# Editing a minibinder against a Nocardia PemK/MazF toxin

The target was a PemK/MazF family toxin from a Nocardia type II toxin-antitoxin system.

Target sequence: MLILGRVERIVLVVGHDTVSESRNDVLCVQVQQAAGKESLLAVHVSSPVEGFARAVTVAPIPKTSFVEQLGQLDAMVMEQVDTALRATLDL

Starting binder: SSAAERAALVRFLREVARRAEAGELRAFFSDPENRRRFEEMQREHVRVLRARGGVSESSLPPNRVYVISERGSFESLEEFLAYVRSSIRILSQ

Here is the predicted structure of the unmutated complex.
Amino acid sequence: MLILGRVERIVLVVGHDTVSESRNDVLCVQVQQAAGKESLLAVHVSSPVEGFARAVTVAPIPKTSFVEQLGQLDAMVMEQVDTALRATLDL
Amino acid sequence: SSAAERAALVRFLREVARRAEAGELRAFFSDPENRRRFEEMQREHVRVLRARGGVSESSLPPNRVYVISERGSFESLEEFLAYVRSSIRILSQ
């Protein structure tokens, strides 16, 4: 491992506007190159980037960490992410 | 920061890349001034991306994909060099 510093990651915002508005952070899932062990809970994304939105990675991300908007998911892909999150959370 | 400051950081980054390709990164970063300059470069990289990236902290709606910058470590030389080259591109604009 070479250098400690700042690294860049790709995330998808999944938190509702009204909840996020009052907080310093926003709930996100990571978009990674691999689906991971829980592949049924990972949703393939091809736009705006290629990868897998992994529901098990859901976490709050500080608003100050956000540096660039890459785009928006297709509505059908976002609905798949919603389904994966419900399954991950046993809802 | 100024154009002269960014140009100086780009020259520094080219030296970092040269030293990385020569297998000399550990020696290079043993000098605390080189570490300080790299941290300065990383702050400028984030500042420029934020200025150009169209992100508003007051408006982070769902169904949007973002780049985030957070503390961490590079897992490989290839990842490090990709970051250095990206930083050169960003700071040279």

All structures and binding effects described here were predicted by computer, and none was measured in a laboratory.

## The binder's strand and its neighbours

The first mutant had isoleucine in place of the binder's Asn63, tyrosine in place of Val65 and valine in place of Tyr66. Predicted affinity was far lower. The original residues, running from a loop into the strand, had made backbone hydrogen bonds with the target, and Val65 had rested against target Pro48, Leu70 and Leu73. The mutant could not be placed reliably, so the cause remained unclear.

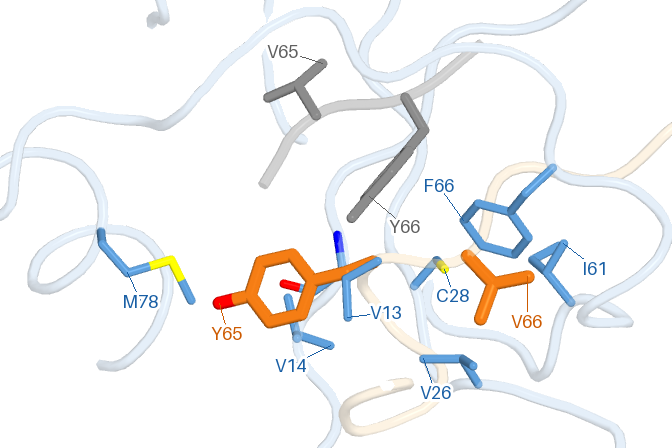
Tyr65 and Val66 laid onto the earlier pose near target Val13 and Phe66, with old side chains gray, new ones orange and target residues blue. These views use one predicted model apiece and draw its polar contacts as dashes; only those that persist from model to model count as bonds in the text.

Next came isoleucine in place of Tyr66, methionine in place of Phe74 and tryptophan in place of Tyr83. The modelled interface deteriorated relative to the start. Ile66 lost contact with target Val13 and Glu68, while loop residue Met74 traded packing against target Ile3 and Val7 for Gly5. Helical Trp83 gained a hydrogen bond to target Arg6's backbone, which perhaps could not offset the lost aromatic packing.

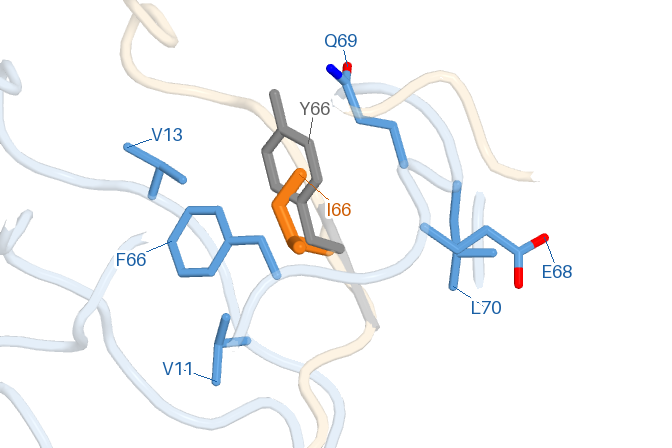
Isoleucine in place of Tyr66, near target Val13, Phe66 and Gln69.

With serine in place of Arg50 and glutamate in place of the binder's Val67, predicted binding was reduced. Helical Arg50's hydrogen bond to the backbone of target Thr64 disappeared. On the strand, the new glutamate lay close to target Glu8 and Glu68, so charge repulsion may also have contributed.

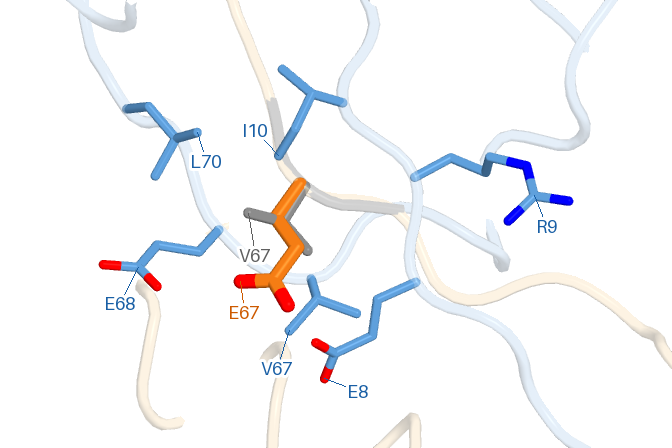
Glutamate in place of binder Val67, near target Glu8 and Glu68.

Glutamine in place of Arg64, phenylalanine in place of Val65 and serine in place of Tyr66 left predicted binding essentially unchanged. Phe65 reached additional hydrophobic target residues, including Leu12, Val31 and Val49, while little Ser66 lost target Val13, Glu68 and Gln69. Gains and losses may have cancelled, and the start remained the running best.

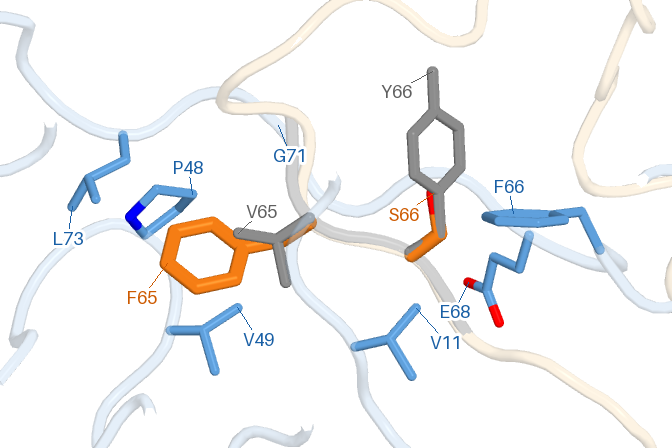
Phe65 and Ser66 on the binder, with target Pro48, Val49, Phe66 and Leu73.

## The loop before the strand and its surroundings

Asparagine in place of His45 came with tryptophan in place of Leu60, and predicted affinity stayed about level. The tryptophan kept leucine's contacts with target Val26, Lys63 and Phe66 and added Asp17 and Ser20. In the preceding helix, however, Asn45 only grazed target Glu8, to which histidine had hydrogen-bonded. Neither edit was kept.

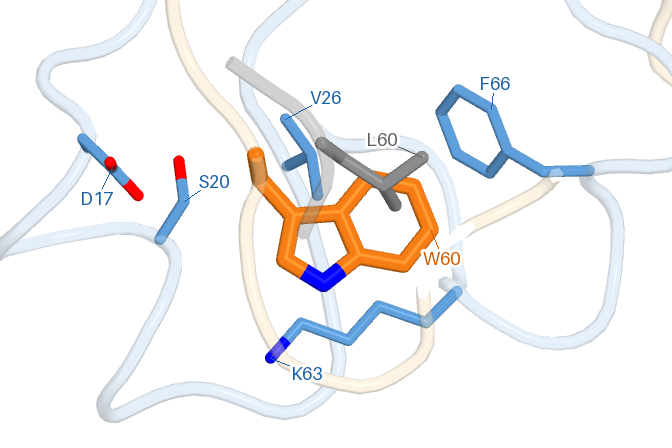
Tryptophan in place of Leu60, beside target Ser20, Val26, Lys63 and Phe66.

Another mutant combined alanine in place of Leu60, tryptophan in place of Val65 and leucine in place of Phe80. Predicted affinity decreased sharply, and no dependable bound arrangement emerged. Shrinking Leu60 and helical Phe80, which had touched target Ile3, may have removed useful packing, or tryptophan may have been too bulky at 65.

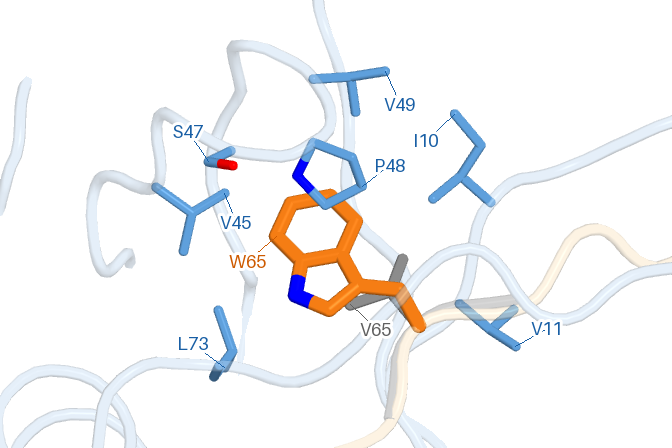
Tryptophan in place of Val65, near target Pro48, Val49 and Leu73.

On its own, glutamate in place of Leu60 lowered predicted affinity. The binder's placement was too uncertain to read contacts from, but a charged group plausibly suited target Val26 and Phe66 less well than leucine or tryptophan had.

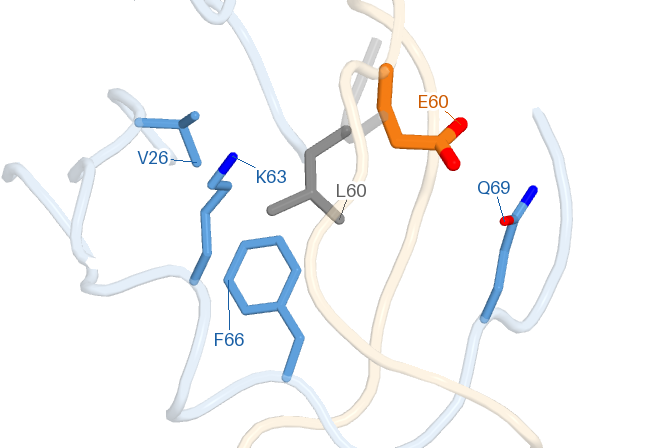
Glutamate in place of Leu60, with target Val26, Lys63 and Phe66.

## The strand beside the target's charged residues

Aspartate in place of Ser69 reduced predicted binding. Serine had hydrogen-bonded to target Arg6 through both backbone and side chain, whereas aspartate formed a salt bridge with it. Those hydrogen bonds may have been worth more than the charge pairing.

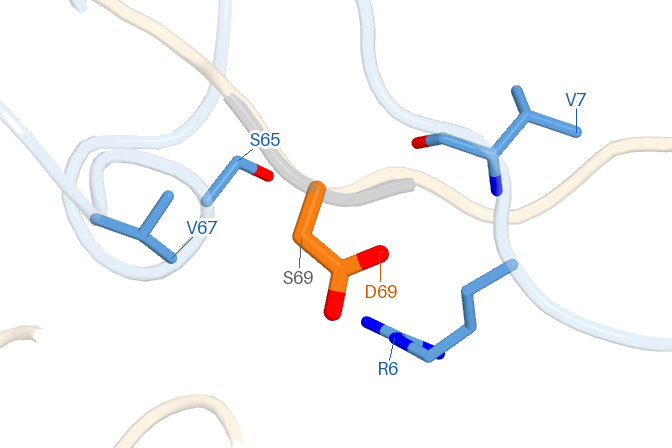
Aspartate in place of Ser69, beside target Arg6 and Ser65.

With arginine in place of the binder's Val67, predicted affinity increased. Arginine preserved the backbone pairing, exchanged contact with target Leu70 for Ile10 and formed a salt bridge with target Glu68. Positive charge apparently suited this acidic patch, consistent with the earlier mutant carrying glutamate here. This became the running best.

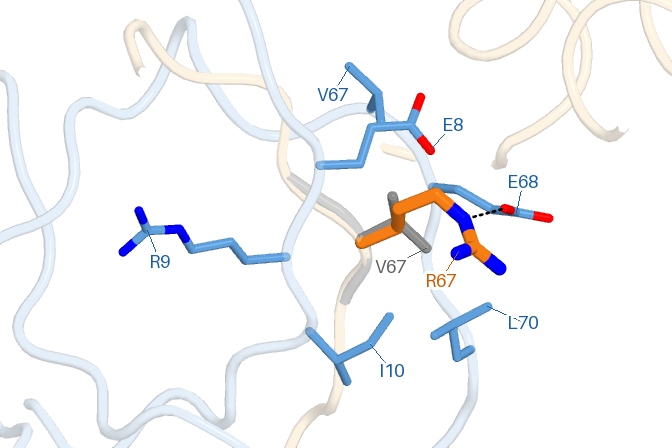
Arginine in place of binder Val67, with target Glu8, Ile10 and Glu68.

## Around the target's hydrophobic pocket

Onto that design went arginine in place of Leu49 and isoleucine in place of Val65. The modelled interface deteriorated. Helical Arg49 added salt bridges to target Glu8 and Glu68, and Ile65 gained target Leu12 and Val49. Both looked favorable, though binder positions 63 and 65 stopped packing against target Leu73, a possible cost.

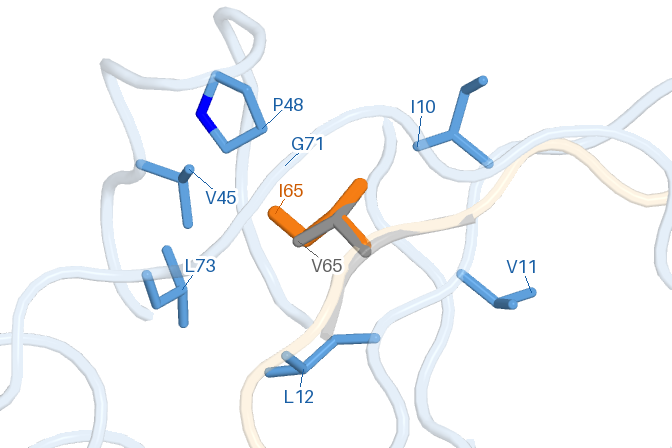
Isoleucine in place of Val65, near target Leu12, Pro48 and Leu73.

Pairing leucine in place of Pro61 with isoleucine in place of Val65 gave lower predicted affinity than the running best. Loop residue 61 stayed at the fringe of the interface. Ile65 again lost target Leu73, and binder Gly53 lost its backbone hydrogen bond with target Gln69.

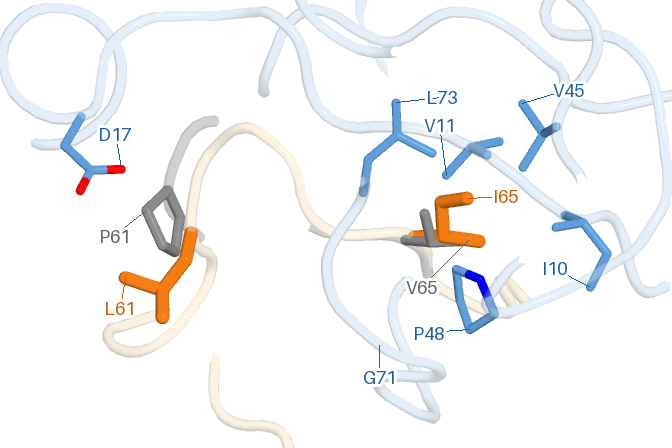
Ile65 and Leu61 on the binder, with target Asp17, Pro48 and Leu73.

Alanine in place of Leu13, together with isoleucine in place of Val65, gave higher predicted affinity. This time Ile65 reached target Leu12 and Val49 while retaining Leu73, suggesting a better-filled pocket. Binder position 13, in the first helix, had no lasting target contact before or after, so its role was unexplained. Both edits joined Arg67 in the running best.

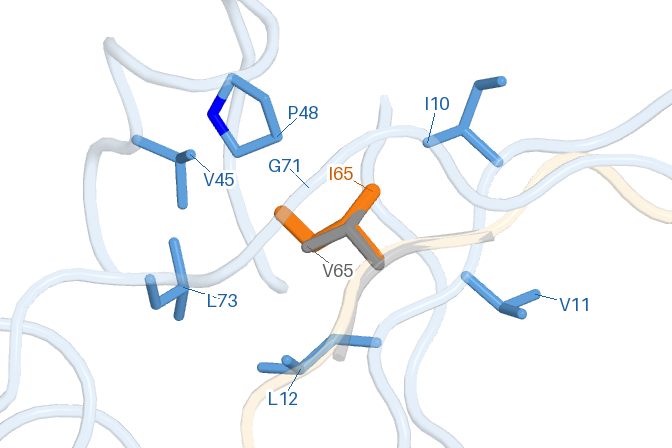
Isoleucine in place of Val65, among target Leu12, Val45, Pro48 and Leu73.

## The strand's ends and the flanking helices

Serine in place of Gly53 made no appreciable difference to predicted binding and was not retained. This helix residue had paired backbone to backbone with target Gln69. Serine bonded to that backbone through its side chain instead and touched target Glu68, seemingly an even trade.

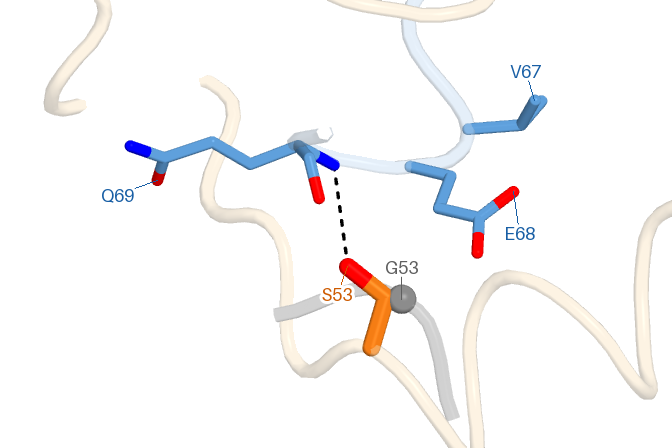
Serine in place of Gly53, beside target Glu68 and Gln69.

With aspartate in place of Glu70, predicted affinity decreased. The strand's backbone bond to target Val7 survived, but the salt bridge to target Arg9 vanished. Aspartate carries the same charge on a shorter side chain, so reach was the likely problem.

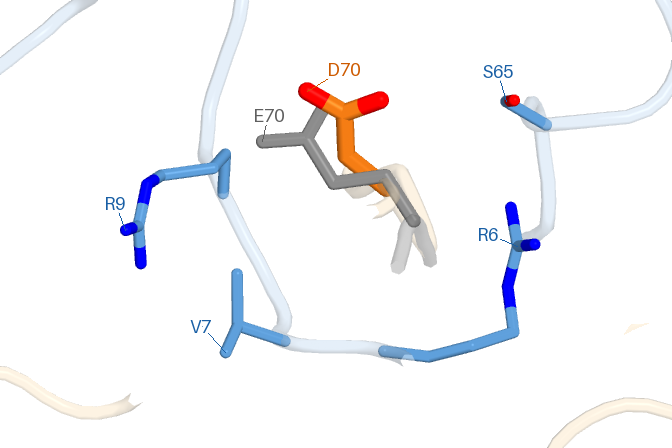
Aspartate in place of Glu70, near target Val7 and Arg9.

A further mutant carried arginine in place of Leu49, glycine in place of Arg64 and alanine in place of Tyr83. Predicted binding was about the same, so the running best stood. Arg49 formed salt bridges with target Glu8 and Glu68, perhaps balanced by losses: Gly64 gave up arginine's hold on target Gln72, and neither Ala83 nor binder His45 now held target Glu8.

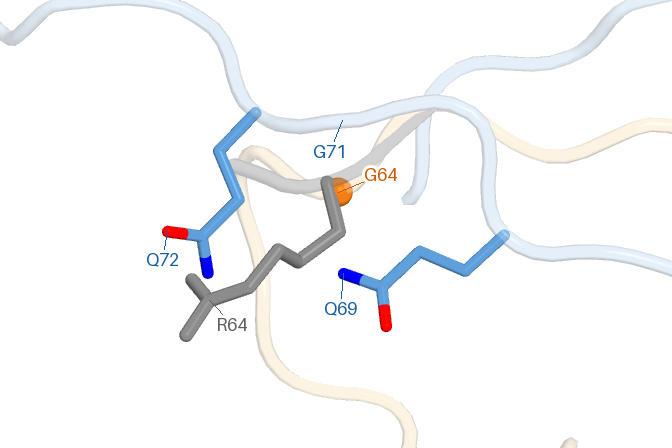
Glycine in place of Arg64, near target Gln69, Gly71 and Gln72.

Arginine in place of Leu49 and glycine in place of Arg64 were then combined with leucine in place of Pro61. The modelled interface improved. Arg49 made the same salt bridges, Leu61 settled against target Gln69, and binder Pro62's backbone bonded to target Gln72, Arg64's former partner. Keeping Tyr83 may also have mattered. No single edit could be credited, and all three were carried forward.

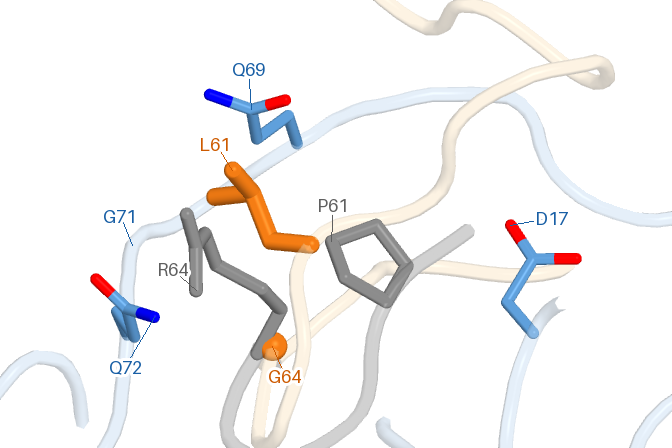
Gly64 and Leu61 on the binder, with target Asp17, Gln69 and Gln72.

## The whole interface

That mutant was the overall best, carrying Ala13, Arg49, Leu61, Gly64, Ile65 and Arg67. Its complex was confidently modelled, and its predicted affinity was far higher than the starting design's.

Final binder: SSAAERAALVRFAREVARRAEAGELRAFFSDPENRRRFEEMQREHVRVRRARGGVSESSLLPNGIYRISERGSFESLEEFLAYVRSSIRILSQ

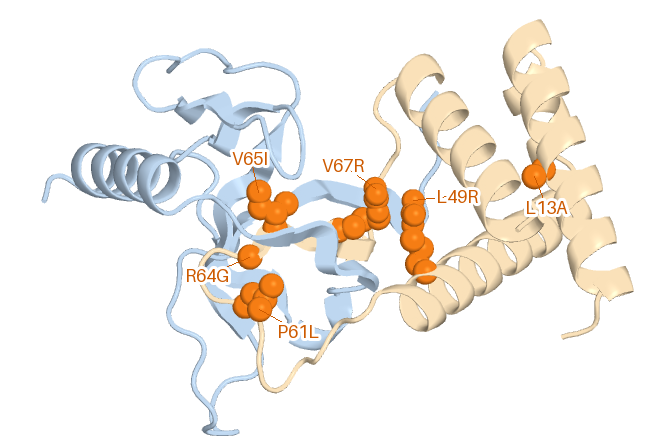
The final complex, with the target pale blue, the binder pale orange and side chains that differ from the start as orange spheres.

The predictions favored a binder strand, residues 64 to 70, hydrogen-bonded along the target's backbone and supported by hydrophobic side chains. Ile65 occupied the pocket around target Leu12 and Leu73, although its value depended on accompanying edits. Binder Leu60, Tyr66 and Ile68 covered target Phe66, while binder Phe29, Phe74 and Phe80 gathered around target Ile3.

Among polar residues, they favored arginine at binder position 67, and in some combinations at 49, facing target Glu8 and Glu68, along with serine at 69 and glutamate at 70. In the final model, though, binder Glu79 took over the salt bridge to target Arg9. The predictions argued against glutamate at 60 and probably at 67, against aspartate at 69 or 70 and, more tentatively, against tyrosine or tryptophan at 65 or removing several hydrophobic contacts at once.